# A nanobody against the helical face of a Paenibacillus GAF domain-containing protein

A methionine sat in the middle of this site, on a helix of a GAF domain-containing protein from Paenibacillus. Glutamates and other hydrophobic residues lay along the same helix, and a second helix offered a largely polar surface.

Target sequence: MPEIIGIAAEQLHRLRLDTHSDFVAVALPDSDQRIRFHYADGNDNDRYRHMIVRSGRGVAGVAILLDRMSRLEKGHPQFEKLRLECPVMLAEKLYAAVAIPVILPLNGRGVLLTGSRSFRTYTDHETELMLMTTEAISEWFRINEITEKK

Starting nanobody (VHH): QVQLQESGGGLVQAGESLRLSCAASGGTFRIIAFGWFRQAPGKEREFVASITRLRGYTYAMDFVKGRFTISRDNSKNTLYLQMNSLKPEDTAVYYCAALKNISFNYDESDVAYWGQGTQVTVSS

Computed backbone of the complex, before any changes:
């Protein structure tokens, strides 16, 4: 359990560095089925811990609603609206973000959010790394559920 | 514990194709992805391509992108590397690997299990 959490933290840190991002966070469903941010790297404060992802609201909520990658970068026609609807982007002063749903057991969903405090456009290679990282998160969640039952 | 066995290496002429196979067996606890590395004579082992275990997301290094394709057959528990348009610079021992981390810059600490390696030699 602590070892698994340490591995997850290391992988998020590596993702942040390898994508040249300022912030990475993972939201996971709680016992009440609300999707909350539980883990972050590069955060300037701890406000993310109190934030939930609402389907269809903000870059993360759109990723959940559509069950696919959602990007919020300079030039997006709804940039201001979607940024204002994403409390974690406001709290961490992010001006670019990519959100990807994390597939969990029993049709559960989490979100991996990666972002920058400057305007930018993520490359295909960087978004590929984000996609692959969601599989690491899915596996860590499975392992944690197995070990928590004991 | 994952065990990996490569096959399909050999001698080919430049411009030809070759498909490497890697039979995987054992449990996949904490294994996130599978990949191919290579080591040319006198050089360090370098990452070539990877495929994630669950959904099959792929990534390949630029020096092989468009020429090499990683894939798998879950019914046979086999990983493949299709190598097209081979060049003499592709000459190396190719290793199958089970990966416990995701990275652009894999090093040996990211690999949980290695195969024995298979030689690929590309003559001009």
């Amino acid at each position: 359990m602590p070892e698994i959490i340490g591995i997850a933290a290391e992988q998020l840190h590596r993702l942040r560095l390898d994508t040249h991002s300022d912030f990475v966070a993972v939201a996971l469903p709680d016992s009440d089925q609300r999707i909350r941010f539980h883990y972050a790297d590069g955060n300037d404060n701890d406000r993310y811990r109190h934030m939930i992802v609402r389907s269809g609201r903000g870059v993360a909520g759109v990723a959940i609603l559509l069950d696919r990658m959602s990007r919020l970068e300079k030039g997006h026609p709804q940039f201001e609206k979607l940024r204002l609807e994403c409390p974690v982007m406001l709290a961490e002063k992010l001006y670019a973000a990519v959100a990807i749903p994390v597939i969990l057991p029993l049709n559960g969903r989490g979100v991996l959010l990666t972002g920058s405090r400057s305007f930018r456009t993520y490359t295909d290679h960087e978004t590929e790394l984000m996609l692959m990282t969601t599989e690491a998160i899915s596996e860590w969640f499975r392992i944690n559920e197995i070990t928590e039952k004991k | 514990q994952v065990q990996l066995q490569e096959s399909g290496g050999g001698l080919v002429q430049a411009g030809e194709s070759l498909r490497l196979s890697c039979a995987a067996s054992g449990g996949t606890f904490r294994i996130i992805a599978f990949g191919w590395f290579r080591q040319a004579p006198g050089k360090e082992r370098e990452f070539v391509a990877s495929i994630t275990r669950l959904r099959g997301y792929t990534y390949a290094m630029d020096f092989v992108k468009g020429r090499f394709t990683i894939s798998r057959d879950n019914s046979k528990n086999t990983l493949y590397l299709q190598m097209n348009s081979l060049k003499p610079e592709d000459t190396a021992v190719y290793y199958c690997a089970a990966l416990k981390n995701i990275s652009f810059n894999y090093d040996e600490s990211d690999v949980a299990y290695w195969g024995q390696g298979t030689q690929v030699t590309v003559s001009s």

All structures and binding effects described here were predicted by computation, not measured. Residues are numbered sequentially along each chain, not by an antibody scheme. Each variant was made from the current lead, the best design up to that point, and compared with it.

## CDR2 and the glutamates

The first variant combined R53K and L54K. In the starting binder, Arg53 formed a salt bridge with target Glu139 while lying near the like-charged Arg142, and Leu54 made a backbone hydrogen bond to target Glu135. With these substitutions, the binder was predicted to bind more readily, and it became the current lead.

Lys53 kept the salt bridge, both lysines made backbone hydrogen bonds to Glu135, and Lys54 also packed against it. Lysine probably suited this acidic patch better than leucine, although neither substitution was tested alone.

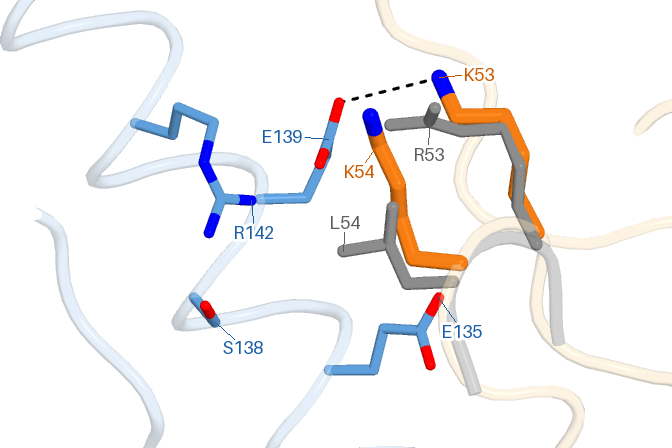
R53K and L54K beside target Glu135, Ser138, Glu139 and Arg142, with old side chains gray, new ones orange and target residues blue. In every panel, a dashed line is a polar contact in that particular model; the text follows the consensus of the predictions, so the two can differ.

## CDR1 and target Ile143

F29A and I32V were tried together. Binder Phe29 had rested on target Ile143, and Ile32 on target Ala136 and Glu139. Predicted binding came out far weaker than for the current lead.

Val32 kept both partners, but Ala29 only grazed Ile143. Elsewhere, binder Asp62 and Lys65 lost hydrogen bonds to target His125, and Ile102 came away from target Leu129. Shrinking both side chains may have shifted how the whole nanobody sat.

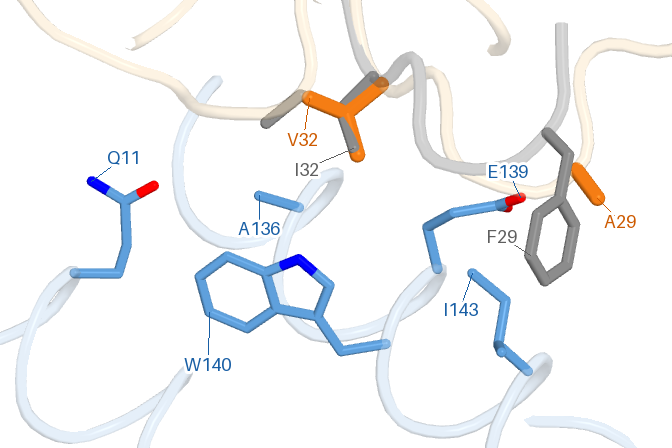
F29A and I32V with target Gln11, Ala136, Glu139, Trp140 and Ile143.

F29A was then made alone, again removing the ring that lay against target Ile143. Its computed effect on binding was negative, though less severe than that of the pair. Ala29 had no lasting contact, which suggested that a methyl group was too short to reach. The comparison also implied that I32V had added to the loss in that setting.

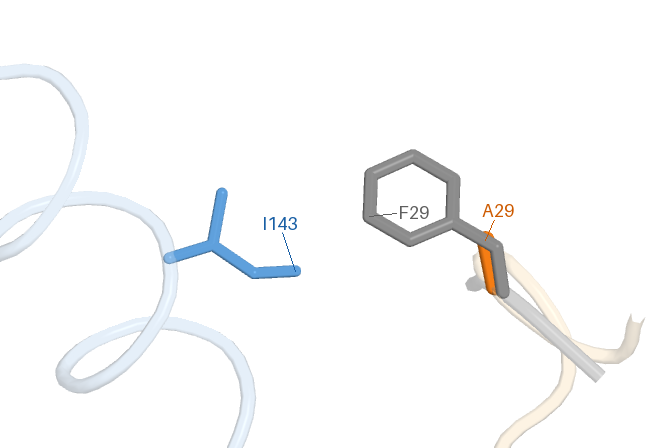
F29A next to target Ile143.

## CDR2 and CDR3 across the two helices

Another variant paired G56Y with N105E. Binder Gly56 had only brushed target Glu135, while Asn105 made a backbone hydrogen bond to target Arg14. The predicted affinity trailed that of the current lead by a wide margin.

Tyr56 found no stable partner, and Glu105 kept the backbone bond. CDR3 gained some contacts, but binder Thr52 lost its packing on target Met132 and its hydrogen bond to Glu135, and Ile32 left target Glu139. Replacing glycine may have distorted CDR2, or the new carboxylate may have been unwelcome near target Asp18; the two could not be separated.

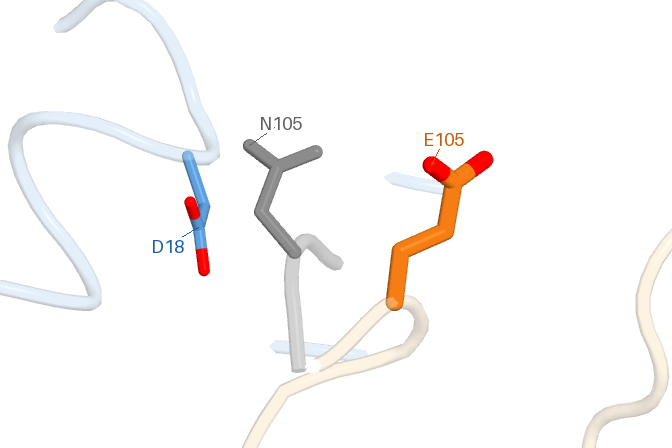
N105E near target Asp18.

Y57G and F104M replaced two aromatic residues. Binder Tyr57 had covered target Leu131 and Met132. Phe104 had lain against target Asp18, His125 and Leu129, with a backbone hydrogen bond to Asp18. This variant was predicted to bind far less readily.

It could not be placed reliably on the target, so no new contacts could be read. Losing the tyrosine ring and loosening CDR2 was a plausible cause, but Met104 could also have contributed.

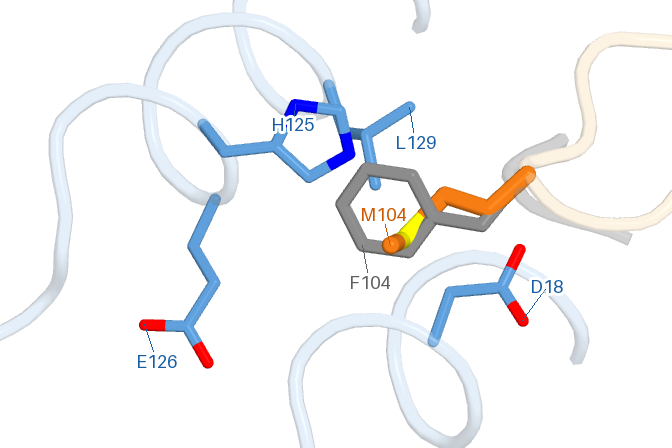
F104M among target Asp18, His125, Glu126 and Leu129.

F104A, on its own, removed the same ring from target Asp18, His125 and Leu129. Modelled binding came out far stronger, and this variant became the current lead, retaining both lysines.

Ala104 kept the backbone hydrogen bond and still packed against Asp18 and Leu129. Binder Tyr59 gained contact with Leu129 as Ile102 gave it up. The phenyl ring may have crowded this spot, so that a small residue let the surfaces settle together.

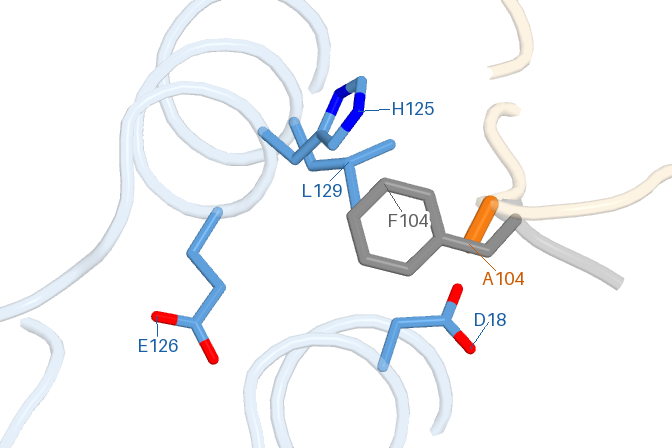
F104A with target Asp18, His125, Glu126 and Leu129.

## CDR2 at target Met132

T52R changed a binder threonine that packed against target Met132 and Glu135 and hydrogen-bonded to the latter. The predicted effect on binding was strongly negative. No dependable binding arrangement emerged. Although arginine could in principle pair with the glutamate, it was probably too long for this closely packed position.

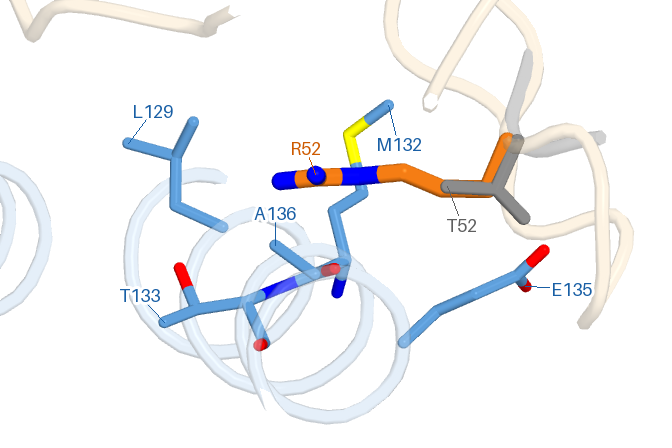
T52R laid onto the earlier design's pose, with target Leu129, Met132, Thr133, Glu135 and Ala136.

I51V shortened the neighbouring binder residue, which had only marginal contact with target Met132. The computed affinity roughly equalled that of the current lead, which stayed in place. Val51 remained just as peripheral, so the missing methyl group apparently mattered little.

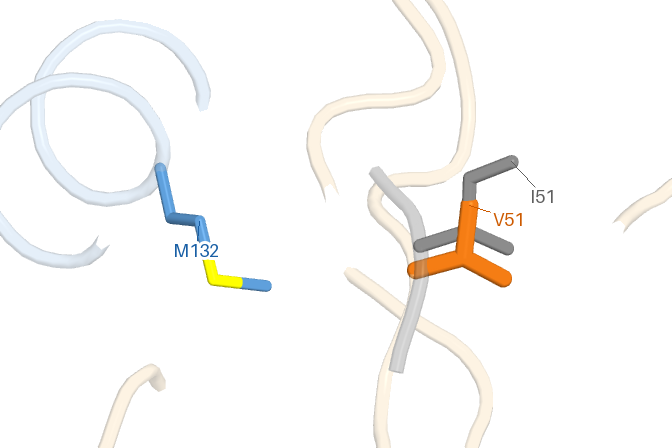
I51V beside target Met132.

## The CDR1 and CDR3 contacts

F29L was combined with D110A. Binder Phe29 had packed against target Ile143, and Asp110 had formed a salt bridge with target Arg14. The resulting binder was expected to bind less readily.

Leu29 merely skimmed target Glu139, Arg142, Ile143 and Ile146, and Ala110 made no persistent contact. The lost salt bridge was a likely cost, though this variant alone could not apportion it.

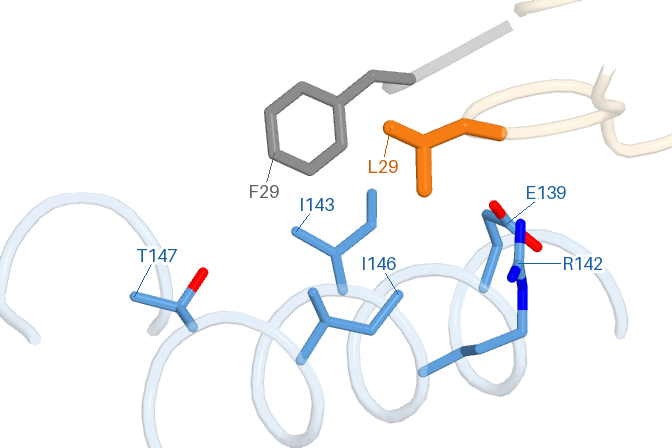
F29L near target Glu139, Arg142, Ile143, Ile146 and Thr147.

R30V came with I102K. Binder Arg30 had leaned on target Ile143, while Ile102 packed against target Gln11 and Met132 and made a backbone hydrogen bond to Gln11. Predicted binding was far weaker than for the current lead.

The complex was too uncertain to interpret. Burying a charge against the methionine could have been costly, but so could losing the long arginine side chain.

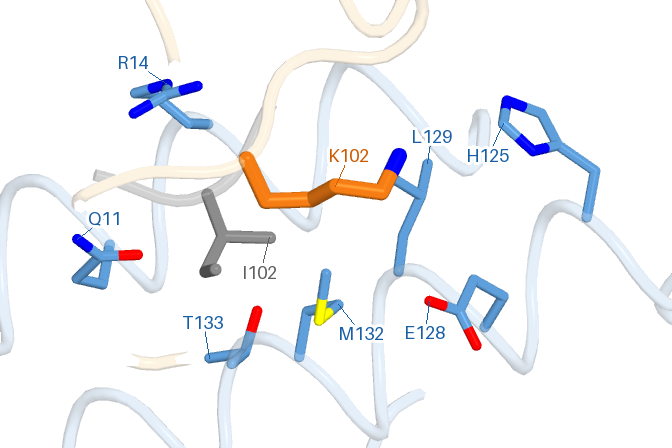
I102K among target residues including Gln11, Arg14, Leu129 and Met132.

I102S changed only the isoleucine that spanned target Gln11 and Met132. Its modelled effect on binding was strongly negative.

Ser102 still touched Met132, hydrogen-bonded to target Gln11 and Thr133, and made backbone bonds to Gln11 and Arg14. Binder Arg30 and Tyr59 also gained hydrogen bonds, while Tyr57 lost Met132 and Asp62 lost its bond to target His125. The added polar contacts apparently could not replace hydrophobic bulk between the helices.

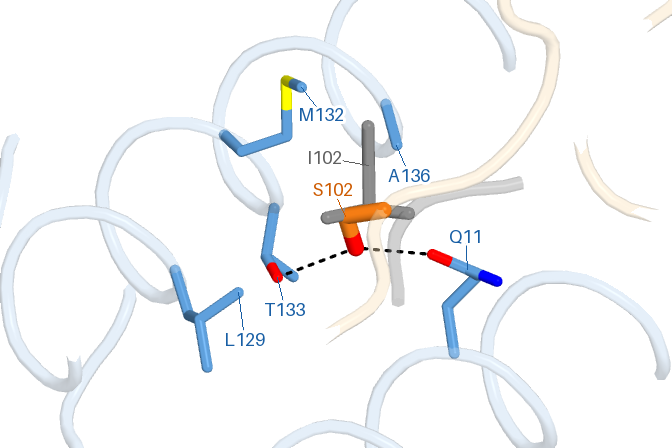
I102S with target Gln11, Leu129, Met132, Thr133 and Ala136.

## The surface around target His125

Y59F removed the hydroxyl from a binder ring that lay on target His125, Leu129 and Met132. The predicted affinity about matched that of the current lead, and the substitution was not kept. Phe59 held the same partners, and binder Arg30 gained a salt bridge with target Glu3. The ring seemed to matter more than its hydroxyl.

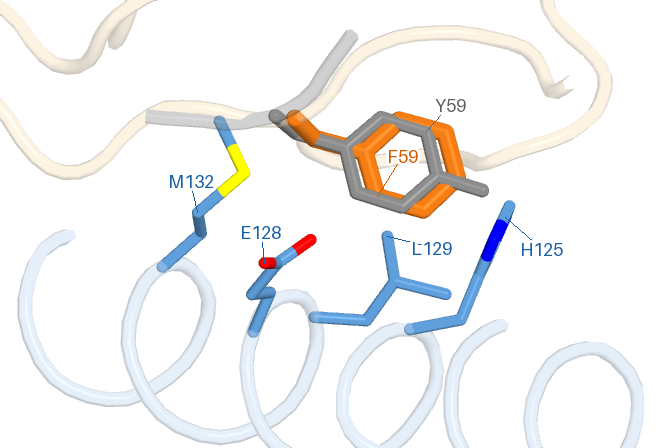
Y59F against target His125, Glu128, Leu129 and Met132.

Y59F was next paired with N101D, which altered a binder asparagine in faint contact with target Gln11, Arg14 and Trp140. This binder was predicted to engage the target far less readily.

It had no trustworthy placement. Because Y59F alone had been neutral, suspicion fell on Asp101, whose charge may have been hard to bury or repelled by target Glu10.

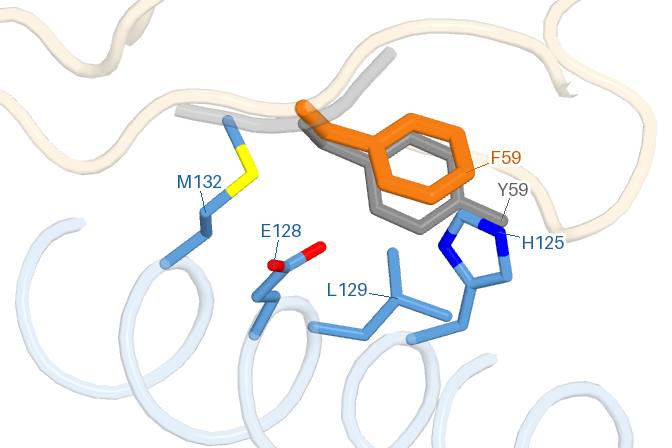
Y59F laid onto the earlier design's pose, with target His125, Glu128, Leu129 and Met132.

## From target Ile143 across to Asp18

F29L was tested alone at the binder's contact with target Ile143. Computed binding came out about equal to that of the current lead, which kept Phe29. Leu29 packed against Ile143, suggesting that a sizeable aliphatic group could stand in for the ring. This also pointed to D110A as the likely liability in the earlier pair.

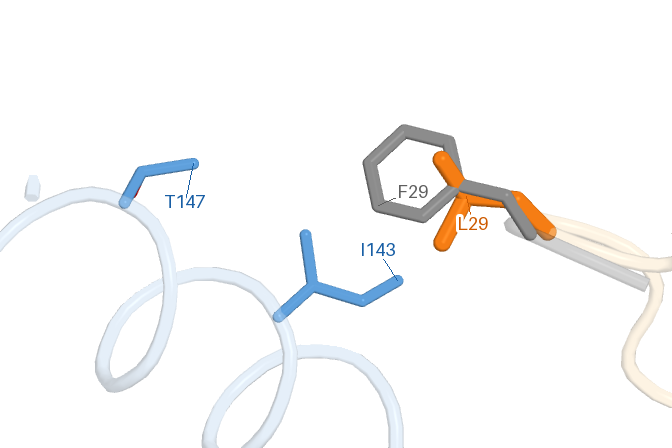
F29L beside target Ile143 and Thr147.

I32V was combined with N101I. Binder Ile32 had packed against target Ala136 and Glu139, while Asn101 scarcely reached target Gln11, Arg14 and Trp140. The predicted effect on binding was positive, and both substitutions entered the current lead.

Val32 now lay on Ala136 and Trp140, and Ile101 packed along target Glu10, Gln11 and Arg14. Binder Ser103 gained a hydrogen bond to target Asp18 and Asn105 a backbone bond to Arg14, while Ala104 stopped packing on Asp18. Isoleucine probably suited the carbon stems of those long polar side chains. Since I32V had seemed unhelpful alongside F29A, N101I was the likelier contributor, but neither was isolated.

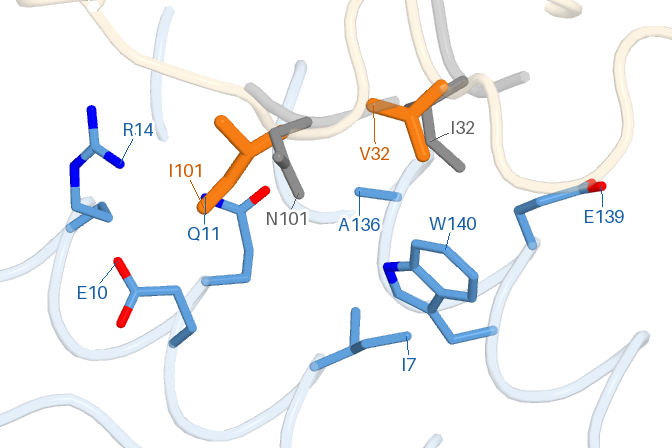
I32V and N101I with target residues including Glu10, Gln11, Arg14, Ala136 and Trp140.

N105D changed a binder asparagine that hydrogen-bonded to target Asp18 and made a backbone bond to Arg14. The expected affinity was about level with that of the current lead, so Asn105 stayed.

Asp105 hardly met either partner. Binder Val32 gained packing on target Glu139, and Asp110 came near the like-charged target Glu10. The contacts did not readily explain why losing those bonds cost so little.

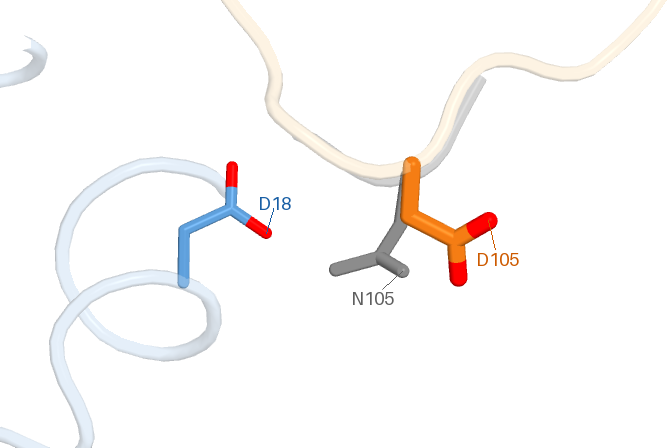
N105D near target Asp18.

## The interface as a whole

The best design carried I32V, R53K, L54K, N101I and F104A. It was predicted to bind far better than the starting nanobody, with a confidently modelled interface.

Final sequence: QVQLQESGGGLVQAGESLRLSCAASGGTFRIVAFGWFRQAPGKEREFVASITKKRGYTYAMDFVKGRFTISRDNSKNTLYLQMNSLKPEDTAVYYCAALKIISANYDESDVAYWGQGTQVTVSS

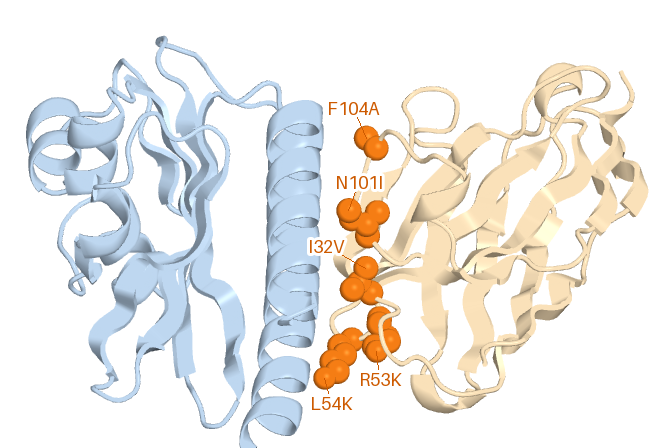
The final complex, with the target pale blue, the binder pale orange and side chains that differ from the start as orange spheres.

The predictions favored close, largely hydrophobic packing around target Met132, supplied by binder Ile102, a compact Thr52 and aromatic rings at 57 and 59. Tyrosine and phenylalanine served equally at 59, while the evidence for Tyr57 came only from a paired substitution. At target Ile143, they favored phenylalanine or leucine at binder position 29.

Around that core, they favored lysines at binder 53 and 54 facing target Glu135 and Glu139, and retaining Asp110 opposite target Arg14. CDR3 did best with a small alanine at 104 and with isoleucine at 101, the latter tested only alongside Val32.

The predictions argued against alanine at binder 29, arginine at 52, a polar residue at 102 and probably an acid at 101. The pairs G56Y with N105E and Y57G with F104M were also strongly disfavored. At this site, predicted binding seemed to depend more on fitting each side chain to the available space than on adding hydrogen bonds.